The surface of the bacterial ribonuclease E inhibitor RraB that this nanobody covered was mostly one face of a helix, with alanines and a leucine along its middle and glutamates at its edge. An acidic stretch near the N-terminus lay on one side of the site, and a short piece of strand also bordered it. All structures and binding effects described here came from computation, and none was tested by experiment.

Target sequence: MIDLPDDENGDVLRRMVARGDDLSRPRIVDFTQVFPTEAAARAFAAKAEADGLFAVVAMTETAENLPWDVVIEHAIAPSHAAVTALELQLAAMAESFGGRADGWGCESVIGDEPLQRPLR

Starting nanobody: EVQLVESGGGLVQPGGSLRLSCAASGRTSRVYAVGWFRQAPGQEREFVALITMGGASTDYSDSAKGRFTISRDNAKNTVYLQMNSLKPEDTGVYFCAALYTGSSIRLYWGQGTQVTVSS

Backbone model:
């Protein structure tokens, strides 16, 4: 068994493995940050793209104070270290634009099934 | 919520060493990663190193690899950054940051500690 840390990211990854997910297989992992304005979201996205990351800006909910999403789509094998490192770095960058981290997720990869989202 | 206090900064000659501390208090059980960032005058804050709270996982920037070591003492709720072979380009304010999960994900910062590497 892969020894995963006893924290929230470890819990998520453990549940994926319990369902048969092969964490060694790269896939698109989405990291979401949320912002109070479109201008802030687009400034964050521009900075992320200047750093070589792929960013998608969208409006999701107008009832919340932070209705603008920027999703960083990154192709990695989702090890605990890799996911937690990127989560921390993106959270720090988002705060420079008045935003914050809002989680991460990815498709399941079970067996040899083709990815629904091709790697970039 | 979590409060972070950095210490251990100072003036050191090139080639010297410093050990920074990041002491955490409050709801520390909800902190799952602590990182160090630094900011030189006129520069953007840059990532230096991180450590996860639930395991021994660490990550380093290219500039830190081989010279800096991040570690933790869970009994003291403290994360350390051992900095060896210091160079003038390591000069800056060093901040620790804690990734926290409650009803939402939050990032908590310390006030920073100055590191100056100069002859």
């Amino acid at each position: 068994m892969i020894d995963l840390p006893d924290d929230e990211n470890g819990d998520v990854l453990r549940r994926m493995v319990a369902r048969g997910d092969d964490l060694s297989r790269p896939r698109i992992v989405d990291f979401t940050q949320v912002f109070p304005t479109e201008a802030a979201a687009r400034a964050f996205a521009a900075k992320a793209e200047a750093d070589g990351l792929f960013a998608v800006v969208a409006m999701t909910e107008t009832a919340e104070n932070l209705p603008w999403d920027v999703v960083i789509e990154h192709a990695i094998a989702p090890s605990h270290a890799a996911v937690t490192a990127l989560e921390l770095q993106l959270a720090a960058m988002a705060e420079s634009f008045g935003g914050r981290a809002d989680g991460w997720g990815c498709e399941s990869v079970i067996g040899d099934e083709p990815l629904q989202r091709p790697l970039r | 919520e979590v409060q972070l206090v950095e210490s251990g900064g100072g003036l050191v000659q090139p080639g010297g060493s410093l050990r920074l501390s990041c002491a955490a208090s409050g709801r520390t059980s909800r902190v799952y990663a602590v990182g160090w960032f630094r900011q030189a005058p006129g520069q953007e804050r840059e990532f230096v190193a991180l450590i996860t709270m639930g395991g021994a996982s660490t990550d380093y920037s290219d500039s830190a690899k081989g010279r800096f070591t991040i570690s933790r003492d869970n009994a003291k709720n403290t994360v350390y950054l051992q900095m060896n072979s210091l160079k003038p380009e390591d000069t800056g304010v060093y901040f620790c940051a804690a990734l926290y999960t409650g009803s939402s994900i939050r990032l908590y910062w310390g006030q920073g500690t100055q590191v100056t590497v100069s002859s």

Residues are numbered sequentially along each chain, not by an antibody scheme. At the start, binder residues F37, L50 and L99 gathered around target L88, while binder L107 and W109 covered target A92 and E95 farther along the helix. Each trial was made on, and compared with, the best design so far, called the template.

Trial 1 made the substitution L99F in CDR3, where the leucine had rested against target E87 and L88. Predicted affinity was much lower. No reliable bound arrangement emerged, so the new contacts were unknown, but the rigid ring may have been too bulky for the leucine's place.

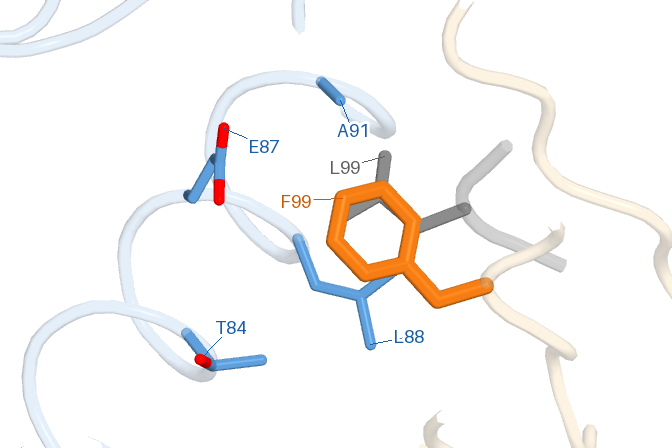
Binder L99F beside target T84, E87, L88 and A91, with the old side chain gray, the new one orange and target residues blue. The close-ups each come from a single predicted structure, whose polar contacts are dashed; only those that persist from model to model count as bonds in the text.

Trial 2 tested L50E+L99K. Binder L50, in CDR2, had touched target A85 and L88, and binder L99 had touched target E87 and L88. The pair was computed to be strongly unfavorable, and the nanobody could not be placed with confidence. Burying a charge means stripping away its water, a plausible penalty for either substitution beside a target leucine.

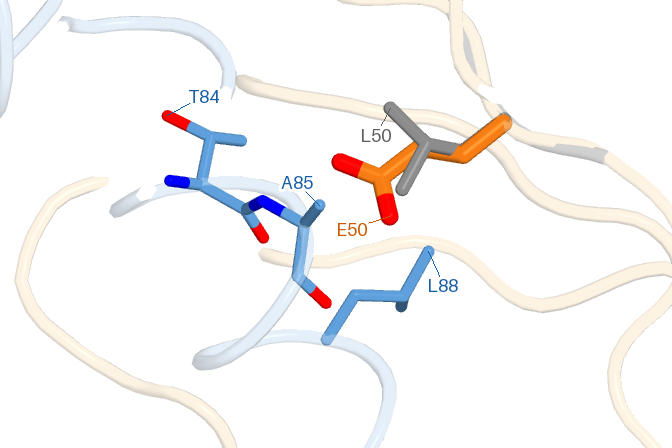
L50E near target T84, A85 and L88, with the variant overlaid on the template's pose.

In trial 3, L50R+T101D replaced the same leucine over target A85 and L88, along with a CDR3 threonine that had hydrogen-bonded to target E8. This was predicted to impair binding severely, leaving no trustworthy pose. Arginine may have disturbed the nonpolar patch, and aspartate may have been repelled by E8.

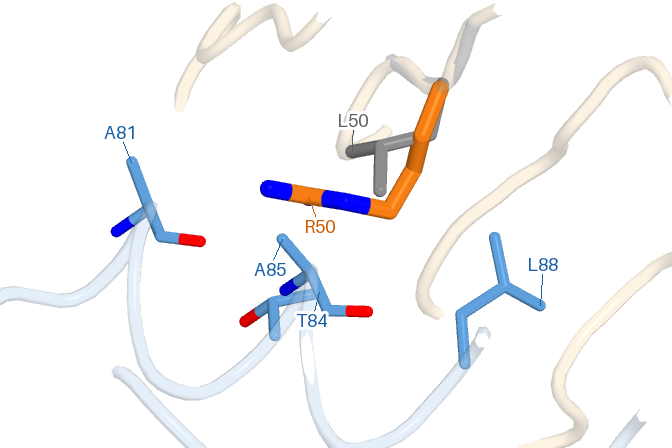
L50R near target A81, T84, A85 and L88, superimposed on the template's pose.

Trial 4 changed a single CDR3 residue, L107F, whose leucine had lain across target A91, A92 and E95. Predicted affinity fell sharply. With the complex poorly defined, no particular contact could account for the loss.

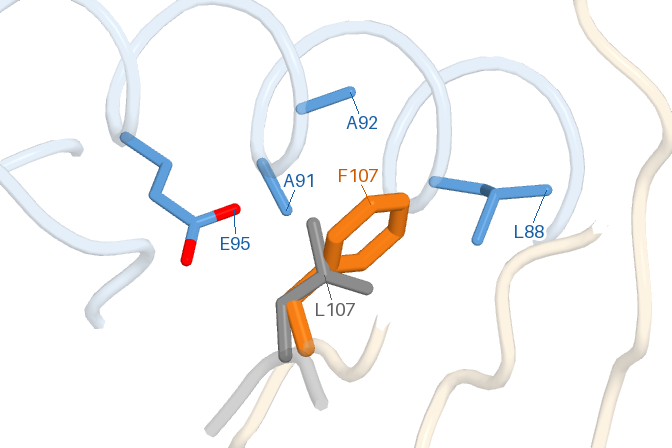
L107F with target L88, A91, A92 and E95.

Trial 5 combined G35D+S104G+I105L+L107P. Binder G35 and S104 had only grazed target L88 and R100, respectively; binder I105 had met target A101, and binder L107 had covered target A91, A92 and E95. The set was computed to be highly unfavorable and gave no dependable complex. A charge near L88 and a proline constraining CDR3 were both reasonable suspects.

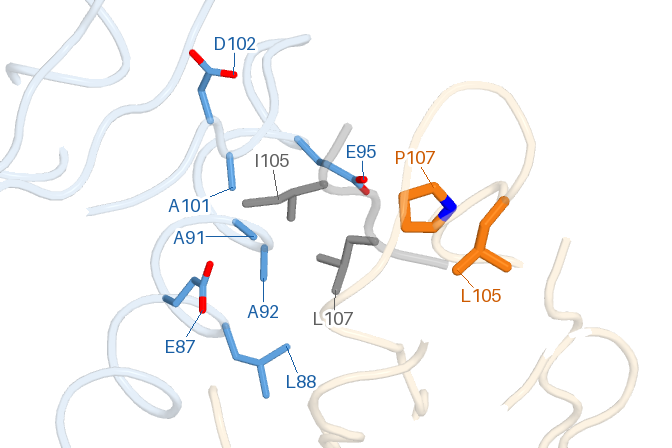
L107P and I105L, laid onto the template's pose, with target E87, L88, A91, A92, E95, A101 and D102.

Trial 6 introduced L50F+G54L+G55D+T101P. The leucine had contacted target A85 and L88, the glycines had brushed the target loop around P5, and the threonine had bonded to target E8. Predicted affinity was far lower, and the binding geometry was uncertain. Proline could not have kept the threonine's hydrogen bond, and larger side chains may have crowded CDR2.

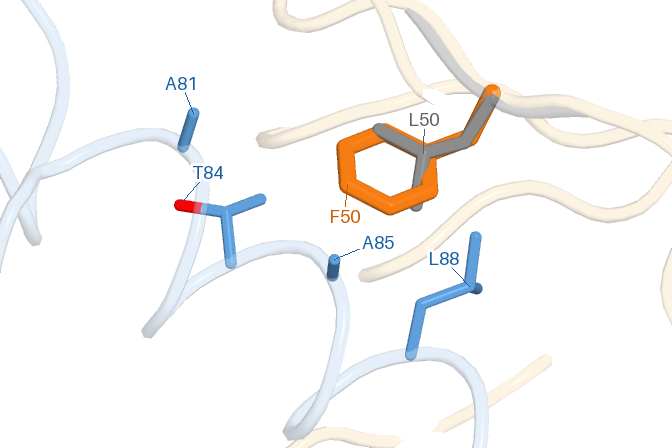
L50F, overlaid on the template's pose, with target A81, T84, A85 and L88.

Trial 7 made A33V in CDR1, where the alanine had scarcely reached target T84. The substitution was predicted to improve binding greatly. Valine packed against both T84 and L88 of the target, suggesting that its extra methyl groups filled a gap at the center of the interface. That apparently outweighed losing binder D59's contact with target A85 and binder T101's hydrogen bond to target E8. This variant became the template.

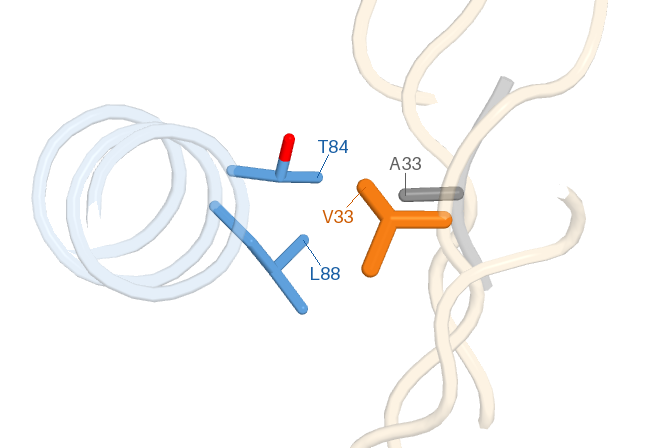
A33V with target T84 and L88.

Trial 8 tested G35S, at a glycine that had lain just within reach of target L88. It was computed to be strongly unfavorable. Serine now pressed against L88 and binder T101 regained its bond to target E8, while binder T52 lost target T84. These contacts hardly explained so large a drop, though a hydroxyl may have been poorly tolerated in a tight, nonpolar space.

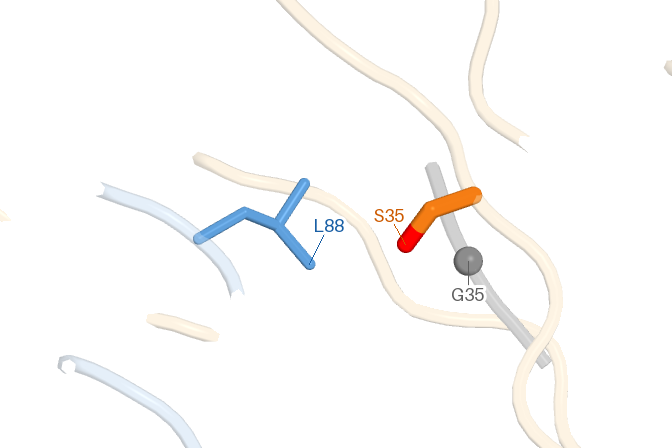
G35S next to target L88.

Trial 9 brought together V33I+L50V+S104G+L107I. On the target, the valine had touched T84 and L88, the first leucine A85 and L88, the serine R100 only faintly, and the second leucine A91, A92 and E95. Predicted affinity was lower. Most partners were retained, but binder I107 no longer reached target A91 and binder Y32 lost target D7, although the two contacts lost in trial 7 returned. Side-chain shape probably mattered here as well as hydrophobicity.

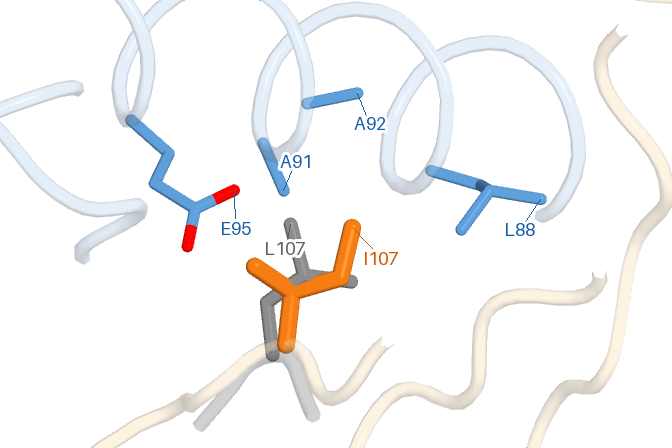
L107I with target L88, A91, A92 and E95.

In trial 10, the substitutions were Y32W+V33A+V34W+L99M. Binder Y32 had lain against target D7, T84 and E87, hydrogen-bonding to the last. Binder V33 had met target T84 and L88, binder V34 had skimmed L88, and binder L99 had met target E87 and L88. The combination was predicted to impair binding greatly, and no convincing pose was found. Reversing A33V probably contributed, and two tryptophans may have been hard to accommodate.

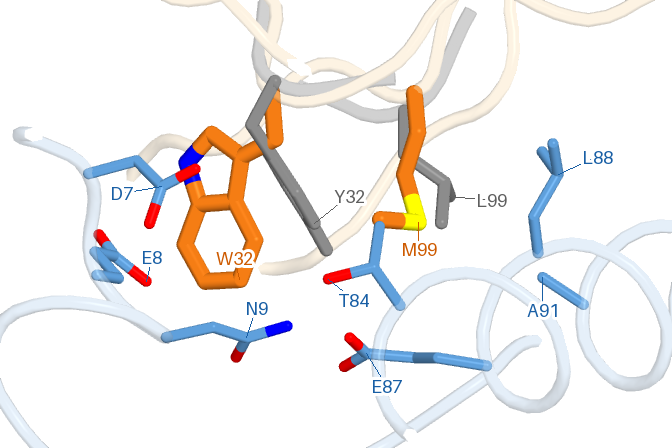
Y32W and L99M with target D7, E8, N9, T84, E87, L88 and A91.

Trial 11 paired A56S+T101R. The alanine had made no lasting contact, while the threonine had rested on target E8. Predicted affinity was higher. Arginine kept that contact, formed salt bridges with target E8 and E87, and hydrogen-bonded to target N9; serine stayed unengaged. A long, positive side chain reaching an acidic patch was the likelier explanation, although it was not tested alone. Both substitutions entered the template.

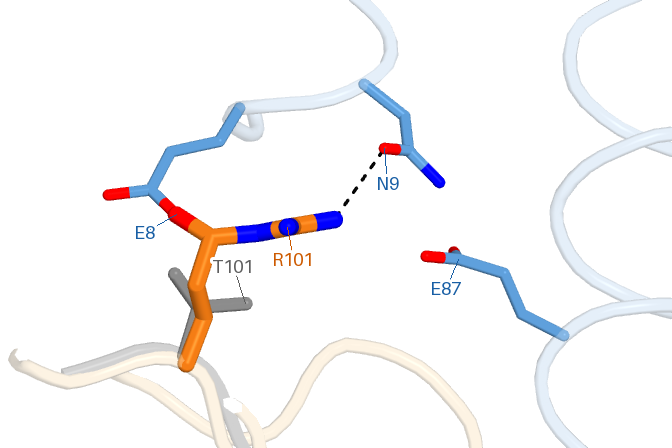
T101R with target E8, N9 and E87.

Trial 12 applied R30Y+G54V+S57Y+R101L. In the binder, R30 had no regular partner, G54 had grazed target P5, D7 and H80, S57 had touched target A81, and R101 had engaged target E8, N9 and E87. The result was computed to be very unfavorable. Valine contacted target P5 and D6, and binder Y57 contacted target P5 and A81 and bonded to the backbone of target D3. However, leucine merely leaned on E8, and binder Y32 lost target T84. The added contacts apparently could not make up for losses that included the arginine's polar network.

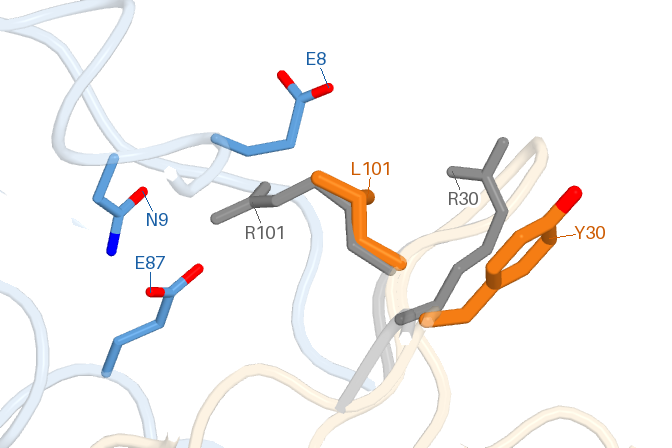
R101L and R30Y with target E8, N9 and E87.

Trial 13 examined R30N+Y32N+L50I+G54D. The arginine had been unengaged, the tyrosine had touched target T84 and bonded to target E87, the leucine had covered target A85 and L88, and the glycine had skimmed target P5, D7 and H80. Predicted affinity was lower. Binder N32 touched only target D7, and binder I50 and V33 both lost target L88. Aspartate met target P5 and bonded to the backbone of target D6, amid other gains and losses nearby. Contacts at the rim seemed a poor exchange for those on the central helix.

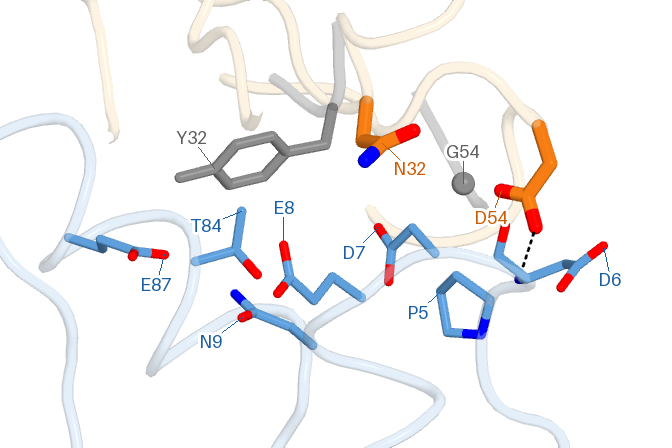
Y32N and G54D with target P5, D6, D7, E8, N9, T84 and E87.

Trial 14 used G54T+L99F, replacing the glycine near target P5, D7 and H80 and the leucine on target E87 and L88. The pair was predicted to impair binding substantially. Threonine touched P5 and phenylalanine added target A91, but binder Y32 lost its packing against target T84 and E87, and binder V33 lost L88. Together with trial 1, this suggested that a ring at position 99 displaced its neighbors.

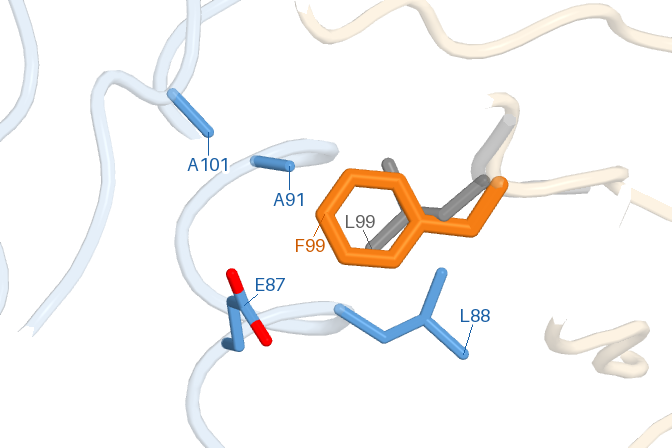
L99F with target E87, L88, A91 and A101.

Trial 15 made L107F on the current template, where the leucine still spanned target A91, A92 and E95. The substitution was computed to be unfavorable. Phenylalanine kept those partners and added target L88, but binder W109 lost its hydrogen bond to E95. The larger side chain may have disturbed the local fit, consistent with trial 4.

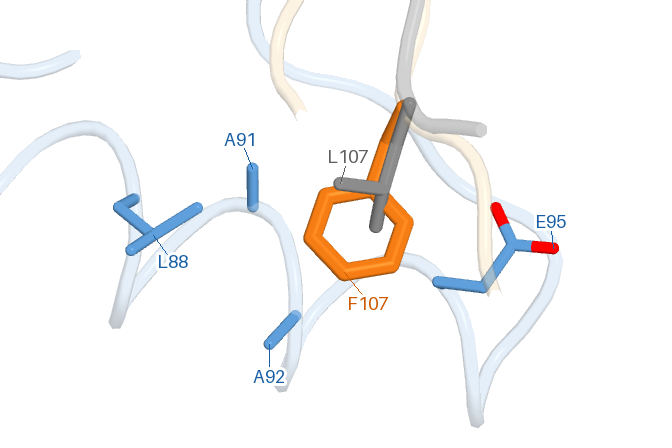
L107F beside target L88, A91, A92 and E95.

Trial 16 altered CDR3 with L99M+R101Y+I105R+L107I. In that order, the old residues had contacted target E87 and L88; E8, N9 and E87; A101; and A91, A92 and E95. Predicted affinity was much lower, with no well-defined complex to inspect. Removing the positive charge at binder position 101 was one plausible cause among several.

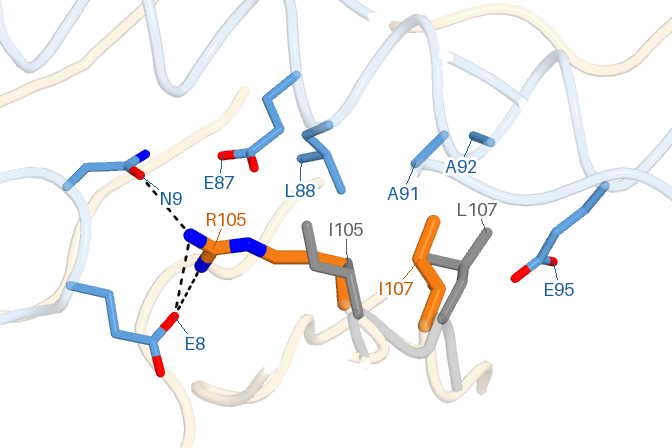
I105R and L107I with target E8, N9, E87, L88, A91, A92 and E95.

Trial 17 tested G54D alone, at the glycine that had lightly touched target P5, D7 and H80. It was predicted to impair binding. Aspartate settled against P5, while binder T52 lost target T84 and binder L107 lost target E95. A negative charge was probably a poor match for the target loop carrying D6 and D7.

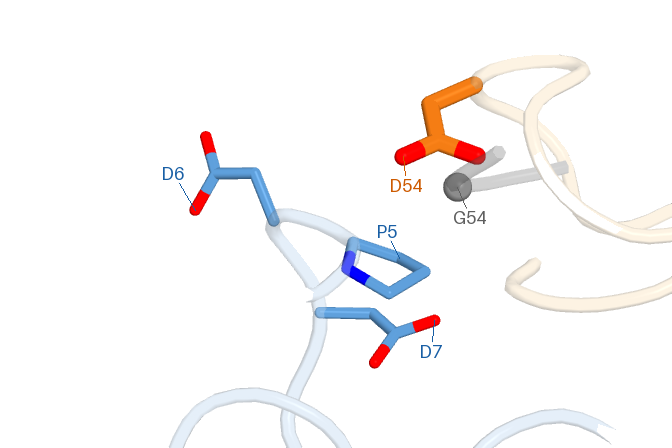
G54D with target P5, D6 and D7.

Trial 18 combined R30G+V34M+G54R+Y100A. Binder R30 and Y100 had lacked consistent contacts, the valine had brushed target L88, and the glycine had brushed target P5, D7 and H80. The set was computed to be favorable and was kept. Binder R54 lay along target P5, D6 and D7, and binder L99 gained target A91; the other substituted residues added no contacts. Arginine may have suited the acidic loop, although no salt bridge appeared and its contribution was not isolated.

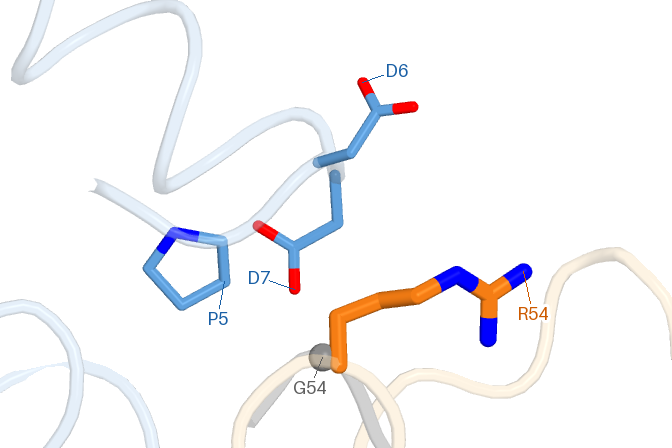
G54R with target P5, D6 and D7.

That variant was the best design overall. It carried R30G+A33V+V34M+G54R+A56S+Y100A+T101R, its interface was modeled with confidence, and its predicted affinity was much higher than that of the starting nanobody.

Final sequence: EVQLVESGGGLVQPGGSLRLSCAASGRTSGVYVMGWFRQAPGQEREFVALITMRGSSTDYSDSAKGRFTISRDNAKNTVYLQMNSLKPEDTGVYFCAALARGSSIRLYWGQGTQVTVSS

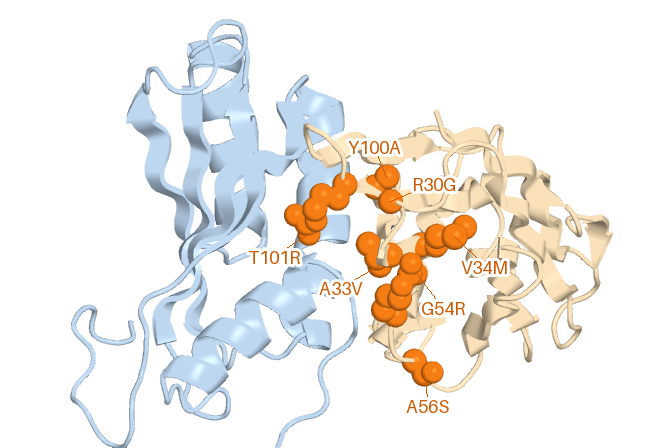
The whole final complex, with the target pale blue, the binder pale orange and side chains that differ from the start as orange spheres.

The predictions favored a closely fitted nonpolar surface over the target helix, with binder V33, F37, L50 and L99 surrounding target L88 and binder L107 covering target A91 and A92. Valine in place of alanine at position 33 was the only gain traced to a single substitution. Beside this core, binder Y32 and W109 supplied aromatic side chains that hydrogen-bonded to target E87 and E95. Toward the acidic N-terminal stretch, the favored designs carried long, positive side chains, with binder R101 at target E8 and N9 and binder R54 along target P5 to D7, though each arrived with other substitutions.

The clearest things to avoid in the binder, according to the predictions, were phenylalanine at 99 or 107, serine in place of G35, and aspartate at 54. Combined substitutions also argued, less directly, against charges around target L88 and against replacing binder Y32, L50 or R101. An added contact often came at a neighbor's expense, so the models favored side chains that filled the available space while leaving the surrounding packing intact.